Side-chain swaps in a nanobody against UvrC

The target was the GIY-YIG domain of UvrABC system protein C from Helicobacter hepaticus.

Target sequence: TQSGIYQFFDNEDTLLYVGKAKNLKNRIKSYLSIENKHIVPKNNLSPRIALMVSQITRIHTLLTNNEQDALILENSLIKSLKPKYNI

Starting nanobody, numbered sequentially along the chain: EVQLVESGGGVVQPGGSLRLSCAASGFTLGLYIMYWYRQAAGIERELIASINIRGATRYVDSVKGRFTISRDNSENTMYLQMNSLRAEDTGLYYCAAFVPHDEEGKRYWGQGTLVTVSS

The two are predicted to dock like this:
Amino acid sequence: TQSGIYQFFDNEDTLLYVGKAKNLKNRIKSYLSIENKHIVPKNNLSPRIALMVSQITRIHTLLTNNEQDALILENSLIKSLKPKYNI
Amino acid sequence: EVQLVESGGGVVQPGGSLRLSCAASGFTLGLYIMYWYRQAAGIERELIASINIRGATRYVDSVKGRFTISRDNSENTMYLQMNSLRAEDTGLYYCAAFVPHDEEGKRYWGQGTLVTVSS
């Protein structure tokens, strides 16, 4: 698996959320699937998360060498950019 | 109760136009991603267009430039404007919504409206 961070953007390139994962593909699949190039939210998402996912138009991932680097990068992006859906 | 009702299908000649409507009740259409699917005979339903809650649209390549998805939140209705219709566009057209609930998110479907493109 590939660790790193993922970023969700809306159609105005606003960063909605940044997260980290040991397996980026599996983590992103917990939010959404891609059906014929369309974003389809997963069932059983909390209302806040479902609202976030319903705005996504672009997903960006950055691989890191290890989980610690992913954590550091994630924290830096949260602090600097204050994405709308990060707590 | 959540309900979606498609209308506006019919028979049209190649190169013609149709406008489909999807009237929603039981939920506010603009708060959820809305989708159009089509189903030709003998084929699985195909997602062809979507509009998200911010109004961002996506289309599959086969309809891009010819079809336009839109919505009117005051009428709680979504539309699909279909131009330059071709025989391969013939099929049953469905609207769909993903409407999450506390218990379970579900994708809700309409009954479909038939579009036939023939001379």
């Amino acid at each position: 698996t590939q660790s790193g961070i993922y970023q969700f953007f809306d159609n105005e390139d606003t960063l909605l959320y940044v997260g980290k994962a040991k397996n980026l593909k599996n983590r992103i699949k917990s939010y959404l699937s891609i059906e014929n190039k369309h974003i389809v939210p997963k069932n059983n998402l909390s209302p806040r998360i479902a609202l976030m996912v319903s705005q996504i138009t672009r997903i960006h991932t950055l691989l890191t060498n290890n989980e610690q680097d992913a954590l550091i990068l994630e924290n830096s992006l949260i602090k600097s950019l204050k994405p709308k859906y990060n707590i | 109760e959540v309900q979606l009702v498609e209308s506006g299908g019919g028979v049209v000649q190649p190169g013609g136009s149709l406008r489909l409507s999807c009237a929603a009740s039981g939920f506010t259409l603009g708060l959820y991603i809305m989708y159009w699917y089509r189903q030709a005979a003998g084929i699985e339903r195909e997602l062809i267009a979507s509009i998200n809650i911010r109004g961002a649209t996506r289309y599959v390549d086969s309809v891009k430039g010819r079809f336009t998805i839109s919505r009117d939140n005051s009428e709680n209705t979504m539309y699909l404007q279909m131009n330059s219709l071709r025989a391969e566009d013939t099929g049953l057209y469905y609207c769909a919504a993903f409407v999450p609930h506390d218990e379970e998110g579900k994708r809700y479907w309409g009954q479909g409206t038939l579009v036939t493109v023939s001379s």

All structures and binding changes described here were computed by a prediction model rather than measured.

Applied together to the starting nanobody, I53H, Y59L and G105A yielded a far looser predicted binder. In CDR2, binder Ile53 had rested against target Leu51, Ser54 and Gln55, while binder Tyr59 and Gly105 only grazed the surface. A polar histidine may have suited that spot poorly, but the variant could not be placed reliably, and no single swap could be blamed.

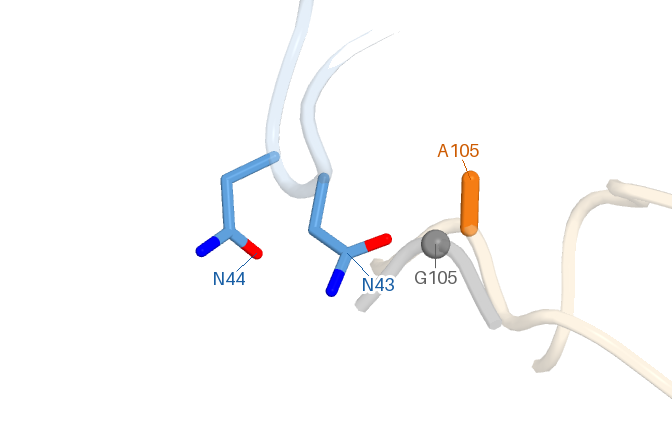
G105A overlaid on the starting pose near target Asn43 and Asn44, with the old residue gray, the new one orange and target residues blue. Each close-up shows one of several predicted models, with close polar atoms joined by dashes; a bond that most other predictions lack is treated as absent in the text.

Against the starting design, still the current lead, I33P, Y35M and R107E likely lost heavily on predicted binding. In CDR1, binder Ile33 had touched target Pro41 and Ser54, and binder Tyr35 had hydrogen-bonded to the backbone of target Ile39. No trustworthy complex emerged, but each swap carried a risk: proline can distort a backbone, methionine lacks tyrosine's hydroxyl, and glutamate could repel target Glu35, the salt-bridge partner of binder Arg107.

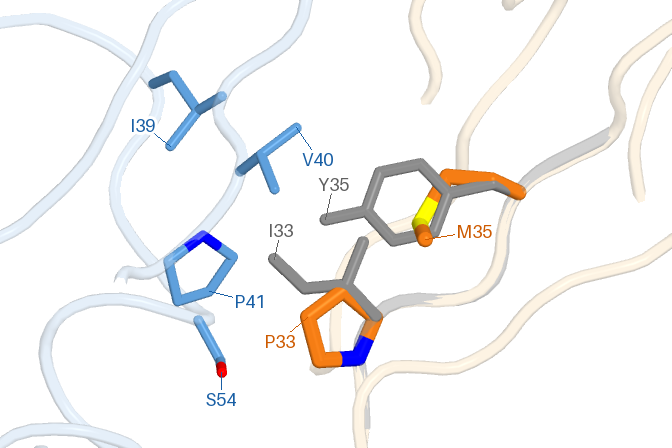
I33P and Y35M overlaid on the starting pose, with target Ile39, Val40, Pro41 and Ser54.

Versus the current lead, the variant with S50R and R107Y was predicted to be much the weaker binder. The binder's small Ser50 had sat against target His38, where a long arginine might not fit, and its Arg107 had supplied the charge that paired with target Glu35. With the binding geometry uncertain, the two effects could not be separated.

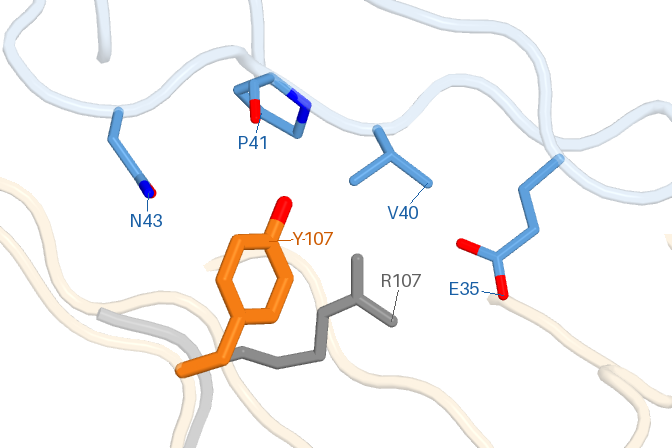
R107Y overlaid on the starting pose, with target Glu35, Val40, Pro41 and Asn43.

Due to P100I and G105A, both in CDR3, the modelled interaction was reinforced. Binder Pro100 had reached only target Ala50, whereas isoleucine covered Pro47, Ala50 and Leu51, a nonpolar helical patch suited to a branched hydrocarbon. Binder Ala105 formed a backbone-to-backbone hydrogen bond with target Asn44. Nearby, binder Lys106 and Arg107 picked up target Asn43, and binder Phe98 traded target Lys42 and Asn43 for Ala50. Either swap could have driven the gain, and both were carried forward.

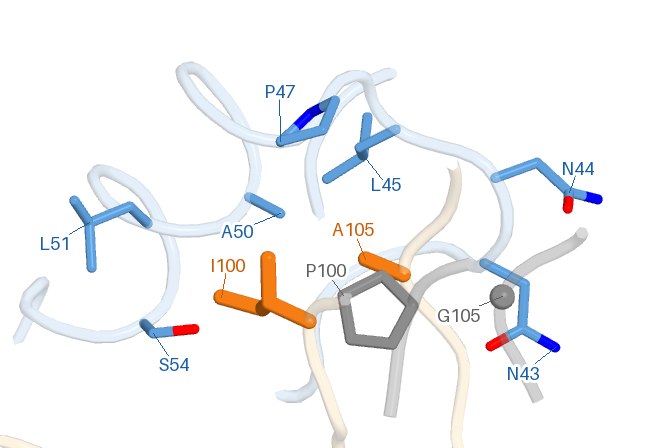
P100I and G105A, with target Asn44, Pro47, Ala50, Leu51 and their neighbours.

In the N52G variant, the predicted bond with the target was weaker than in the current lead. Binder Asn52 had only brushed the target from Ser54 to Thr57, and the variant had no dependable placement, so contacts explained little. Glycine may have made CDR2 too flexible to hold its neighbours in position.

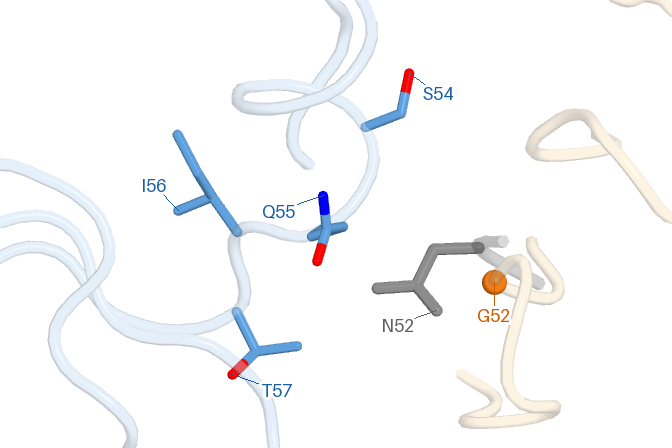
N52G overlaid on the earlier pose, with target Ser54, Gln55, Ile56 and Thr57.

Consider R107Y on its own. It helped predicted binding greatly, and this variant became the current lead. Binder Arg107 had formed a salt bridge with target Glu35 and a backbone hydrogen bond to target Asn43. Tyrosine instead lay against target Val40, Pro41 and Asn43 and hydrogen-bonded to the Pro41 backbone. Covering this partly nonpolar stretch with a ring apparently outweighed losing those bonds, along with contacts made by binder Ala105 and Lys106. In hindsight, S50R was the likelier culprit in the earlier pairing, although CDR3 had changed since then.

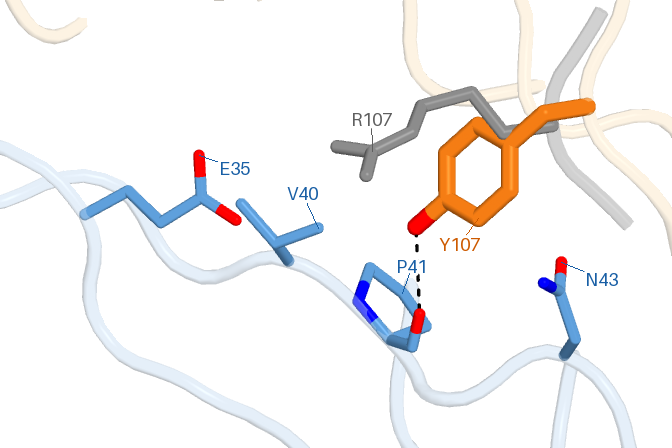
R107Y, with target Glu35, Val40, Pro41 and Asn43.

Applied to this new lead, I53Y and D102L yielded a much looser binder in the prediction. Binder Tyr53 hydrogen-bonded to target Gln55 but gave up isoleucine's contact with Ser54, while binder position 102 stayed at the fringe of target Pro47. Farther away, binder Tyr35 lost target Ile39 and Val40, and binder Ser50 lost its packing against target His38. The bulky ring may have shifted the whole binding face, though it was not tested alone.

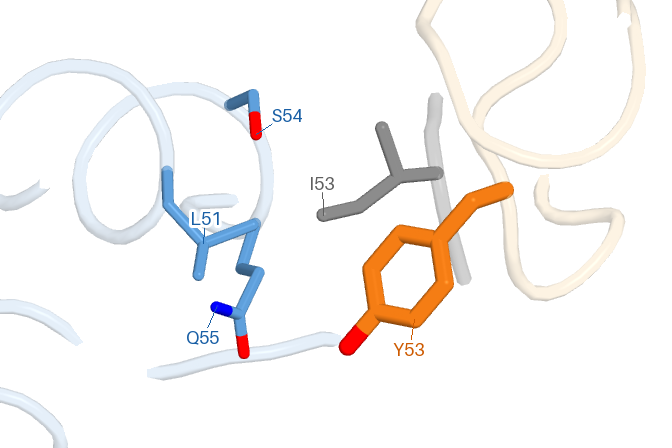
I53Y, with target Leu51, Ser54 and Gln55.

Against the current lead, E103D likely tied on predicted binding and was not kept. Either acid at this CDR3 position merely skimmed target Pro47, so shortening the side chain presumably had little to disturb.

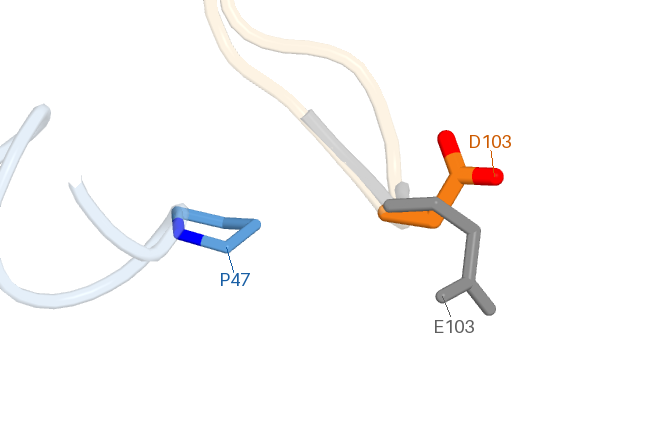
E103D beside target Pro47.

Versus the current lead, the R58N variant was modelled as about an equally good binder. In CDR2, binder Arg58 had hydrogen-bonded to the backbones of target Lys37 and Thr57 and leaned on His38. Asparagine kept Lys37 and His38 but no longer reached Thr57, and binder Ser50 lost its packing against target His38. Arginine's length and charge thus seemed dispensable, but the lead stayed unchanged.

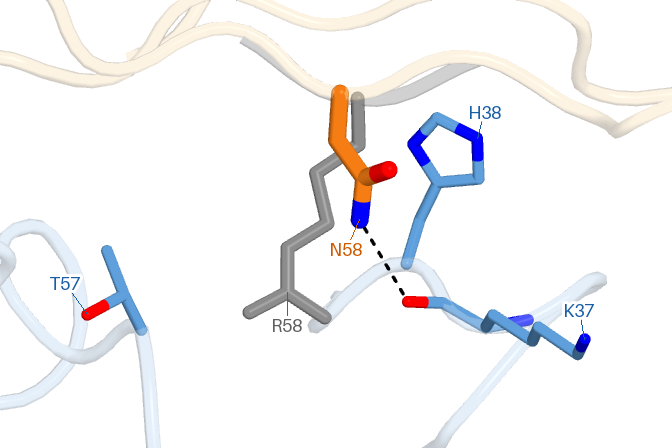
R58N, with target Lys37, His38 and Thr57.

With F98Y and E103D, the computed strength of the interaction was essentially undisturbed. Binder Tyr98 kept the ring contacts with target Pro41 and Ala50 and added a hydrogen bond to the Lys42 backbone, while binder Asp103 remained peripheral. Binder Ala105 gained backbone bonds to target Asn44 and Leu45, but binder Ser50 again eased away from target His38. Extra hydrogen bonds need not pay, since they often replace bonds to water. The variant was set aside.

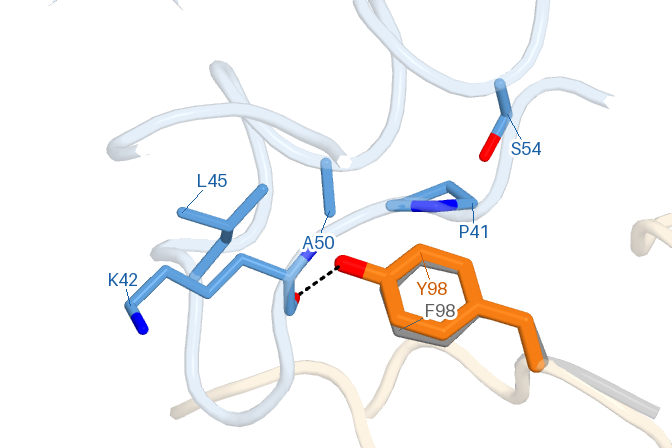
F98Y, with target Pro41, Lys42, Leu45, Ala50 and Ser54.

In the variant with Y35S, I53V and Y59D, the bond with the target was predicted to be far weaker than in the current lead. No reliable arrangement was found. Serine was probably too short to replace binder Tyr35 against target Ile39 and Val40, but valine also offered less surface to target Ser54 and Gln55, and aspartate added a charge near target His38.

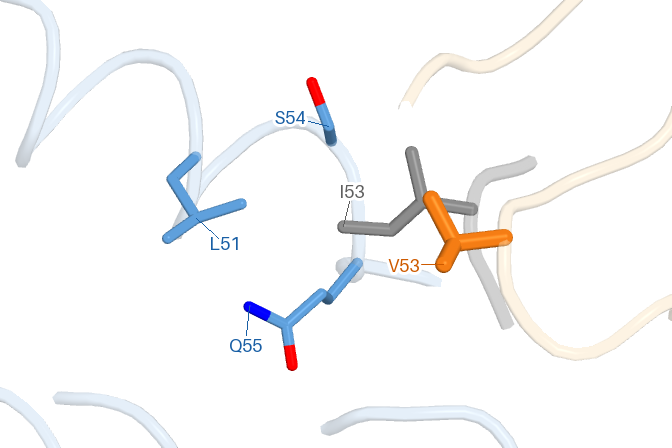
I53V overlaid on the earlier pose, with target Leu51, Ser54 and Gln55.

Now take I53M. It made no clear difference to predicted binding and was not adopted. Methionine, nonpolar and flexible, met target Ser54 and Gln55 as isoleucine had. Binder Ile33, Tyr35 and Ser50 lost packing against target Pro41, Val40 and His38, respectively, which suggested that those particular contacts mattered little.

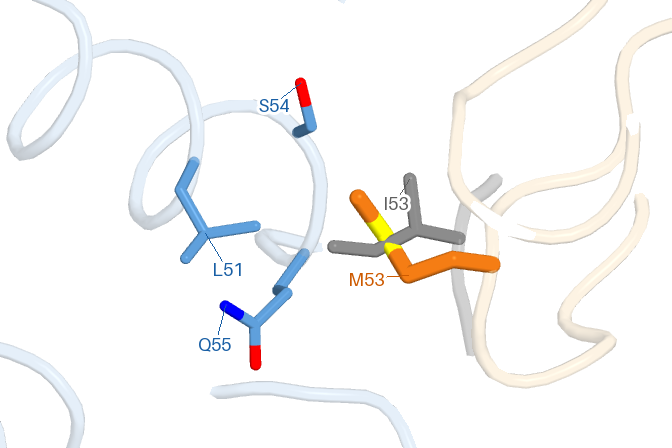
I53M, with target Leu51, Ser54 and Gln55.

Applied to the current lead, S50D, R58K and A105L yielded a far looser predicted binder. Binder Ser50 had hydrogen-bonded to target His38, with binder Arg58 alongside, and binder Ala105 had lightly touched target Asn43, Leu45 and Ala50. The model could not settle on a complex. Since binder position 58 had tolerated asparagine, a buried charge at 50 or crowding at 105 seemed the more plausible causes.

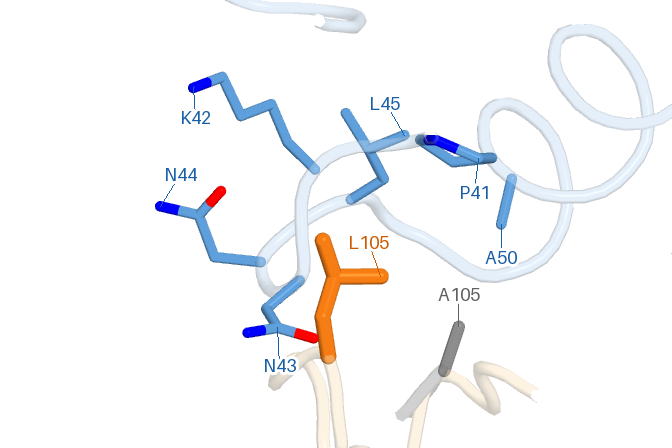
A105L overlaid on the earlier pose, with target Pro41 through Leu45 and Ala50.

Against the current lead, R58N with E104T likely tied on computed binding. Binder Asn58 again held target Lys37 and His38 without reaching Thr57. In CDR3, binder Glu104 had hardly met target Pro47, whereas threonine hydrogen-bonded to the backbones of target Asn44 and Leu45, as did binder Ala105. These added bonds brought no evident net gain, and the lead was retained.

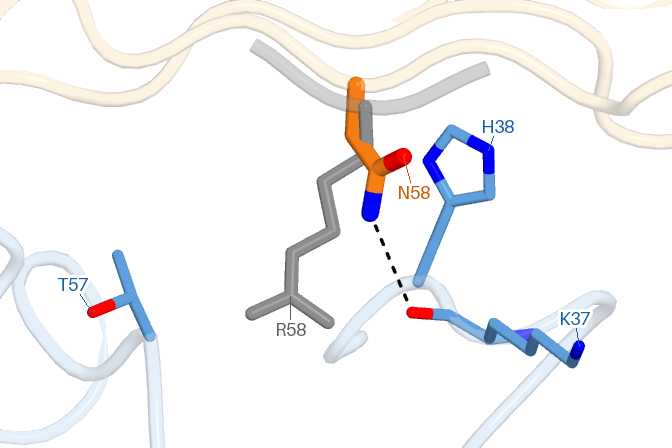
R58N, with target Lys37, His38 and Thr57.

Versus the current lead, the variant with Y35I, I53V and Y59F was expected to be much the weaker binder. Its position on the target was unresolved. Isoleucine could not reproduce the side-chain hydrogen bond from binder Tyr35 to the target Ile39 backbone. Every variant lacking that tyrosine had fared badly, suggesting that it mattered, although each carried other swaps too.

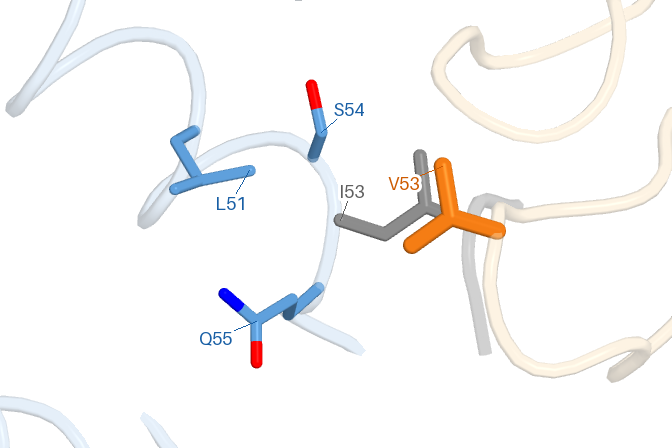
I53V superimposed on the earlier pose beside target Leu51, Ser54 and Gln55.

With I33V and E103D, the predicted interaction was about as strong as before. The shorter binder Val33 kept target Ser54 but lost Pro41, binder Tyr35 lost target Val40, and binder Asp103 stayed at the edge of target Pro47. Position 33 apparently tolerated a smaller branched side chain, but neither swap was kept.

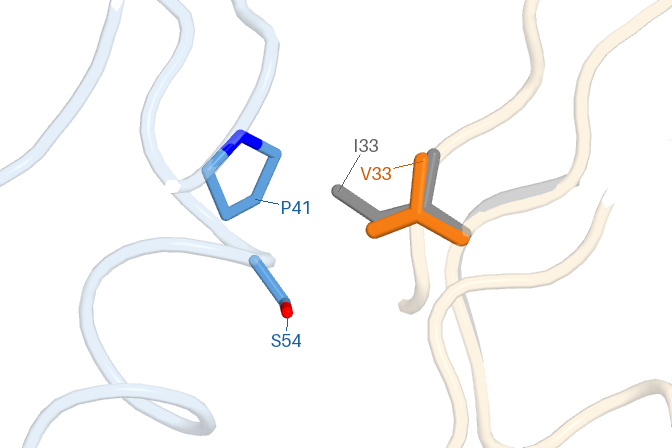
I33V, with target Pro41 and Ser54.

In the variant with R54K, F98Y and E104T, the modelled bond with the target was stronger than in the current lead. Like arginine, binder Lys54 formed salt bridges with target Asp10 and Glu12 and rested on Gln55. Binder Tyr98 hydrogen-bonded to the backbone of target Lys42, and binder Thr104 and Ala105 to those of target Asn44 and Leu45. F98Y and E104T had each appeared in ties, so the gain may have come from combining them, from lysine, or from both. All three swaps were kept.

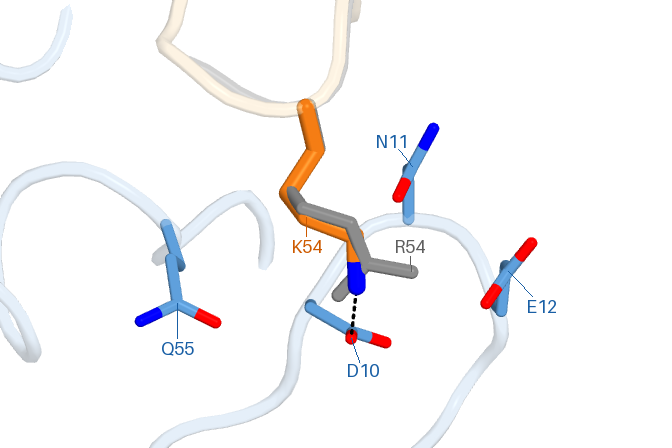
R54K, with target Asp10, Asn11, Glu12 and Gln55.

The best design overall carried R54K, F98Y, P100I, E104T, G105A and R107Y. It was predicted to bind far better than the start, with a confidently modelled interface.

Final sequence: EVQLVESGGGVVQPGGSLRLSCAASGFTLGLYIMYWYRQAAGIERELIASINIKGATRYVDSVKGRFTISRDNSENTMYLQMNSLRAEDTGLYYCAAYVIHDETAKYYWGQGTLVTVSS

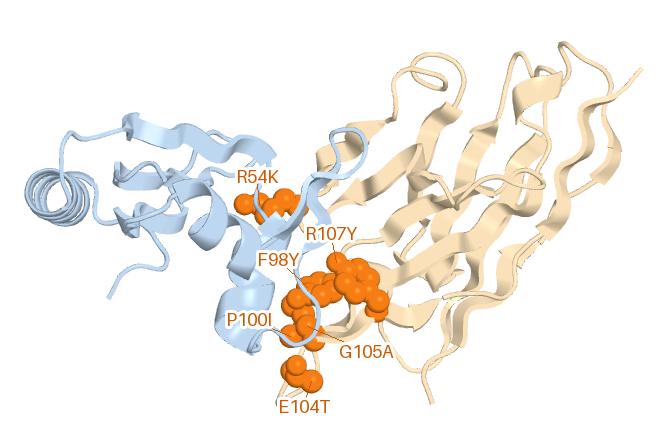
The final complex, with the target pale blue, the binder pale orange and side chains that differ from the start as orange spheres.

The predictions favored a binder whose CDR3 covered the target from Val40 to Leu51. The clearest preference was for tyrosine over arginine at binder position 107, against target Val40, Pro41 and Asn43. Nonpolar Ile100 on the target helix and small Ala105 helped the binder as a pair. Binder Tyr98 and Thr104, offering hydroxyls to the target's loop backbone, helped together with a positive Lys54 facing target Asp10 and Glu12.

Elsewhere on the binder, the predictions favored keeping Tyr35 for the target Ile39 backbone, small Ser50 beside target His38, and isoleucine or methionine at 53. Binder positions 33, 58 and 103 tolerated valine, asparagine and aspartate, respectively. Glycine at 52 was disfavored on its own. Replacing Tyr35, or placing proline at 33, a charge at 50, a ring at 53 or leucine at 105, also looked worth avoiding, though that evidence came only from combined swaps.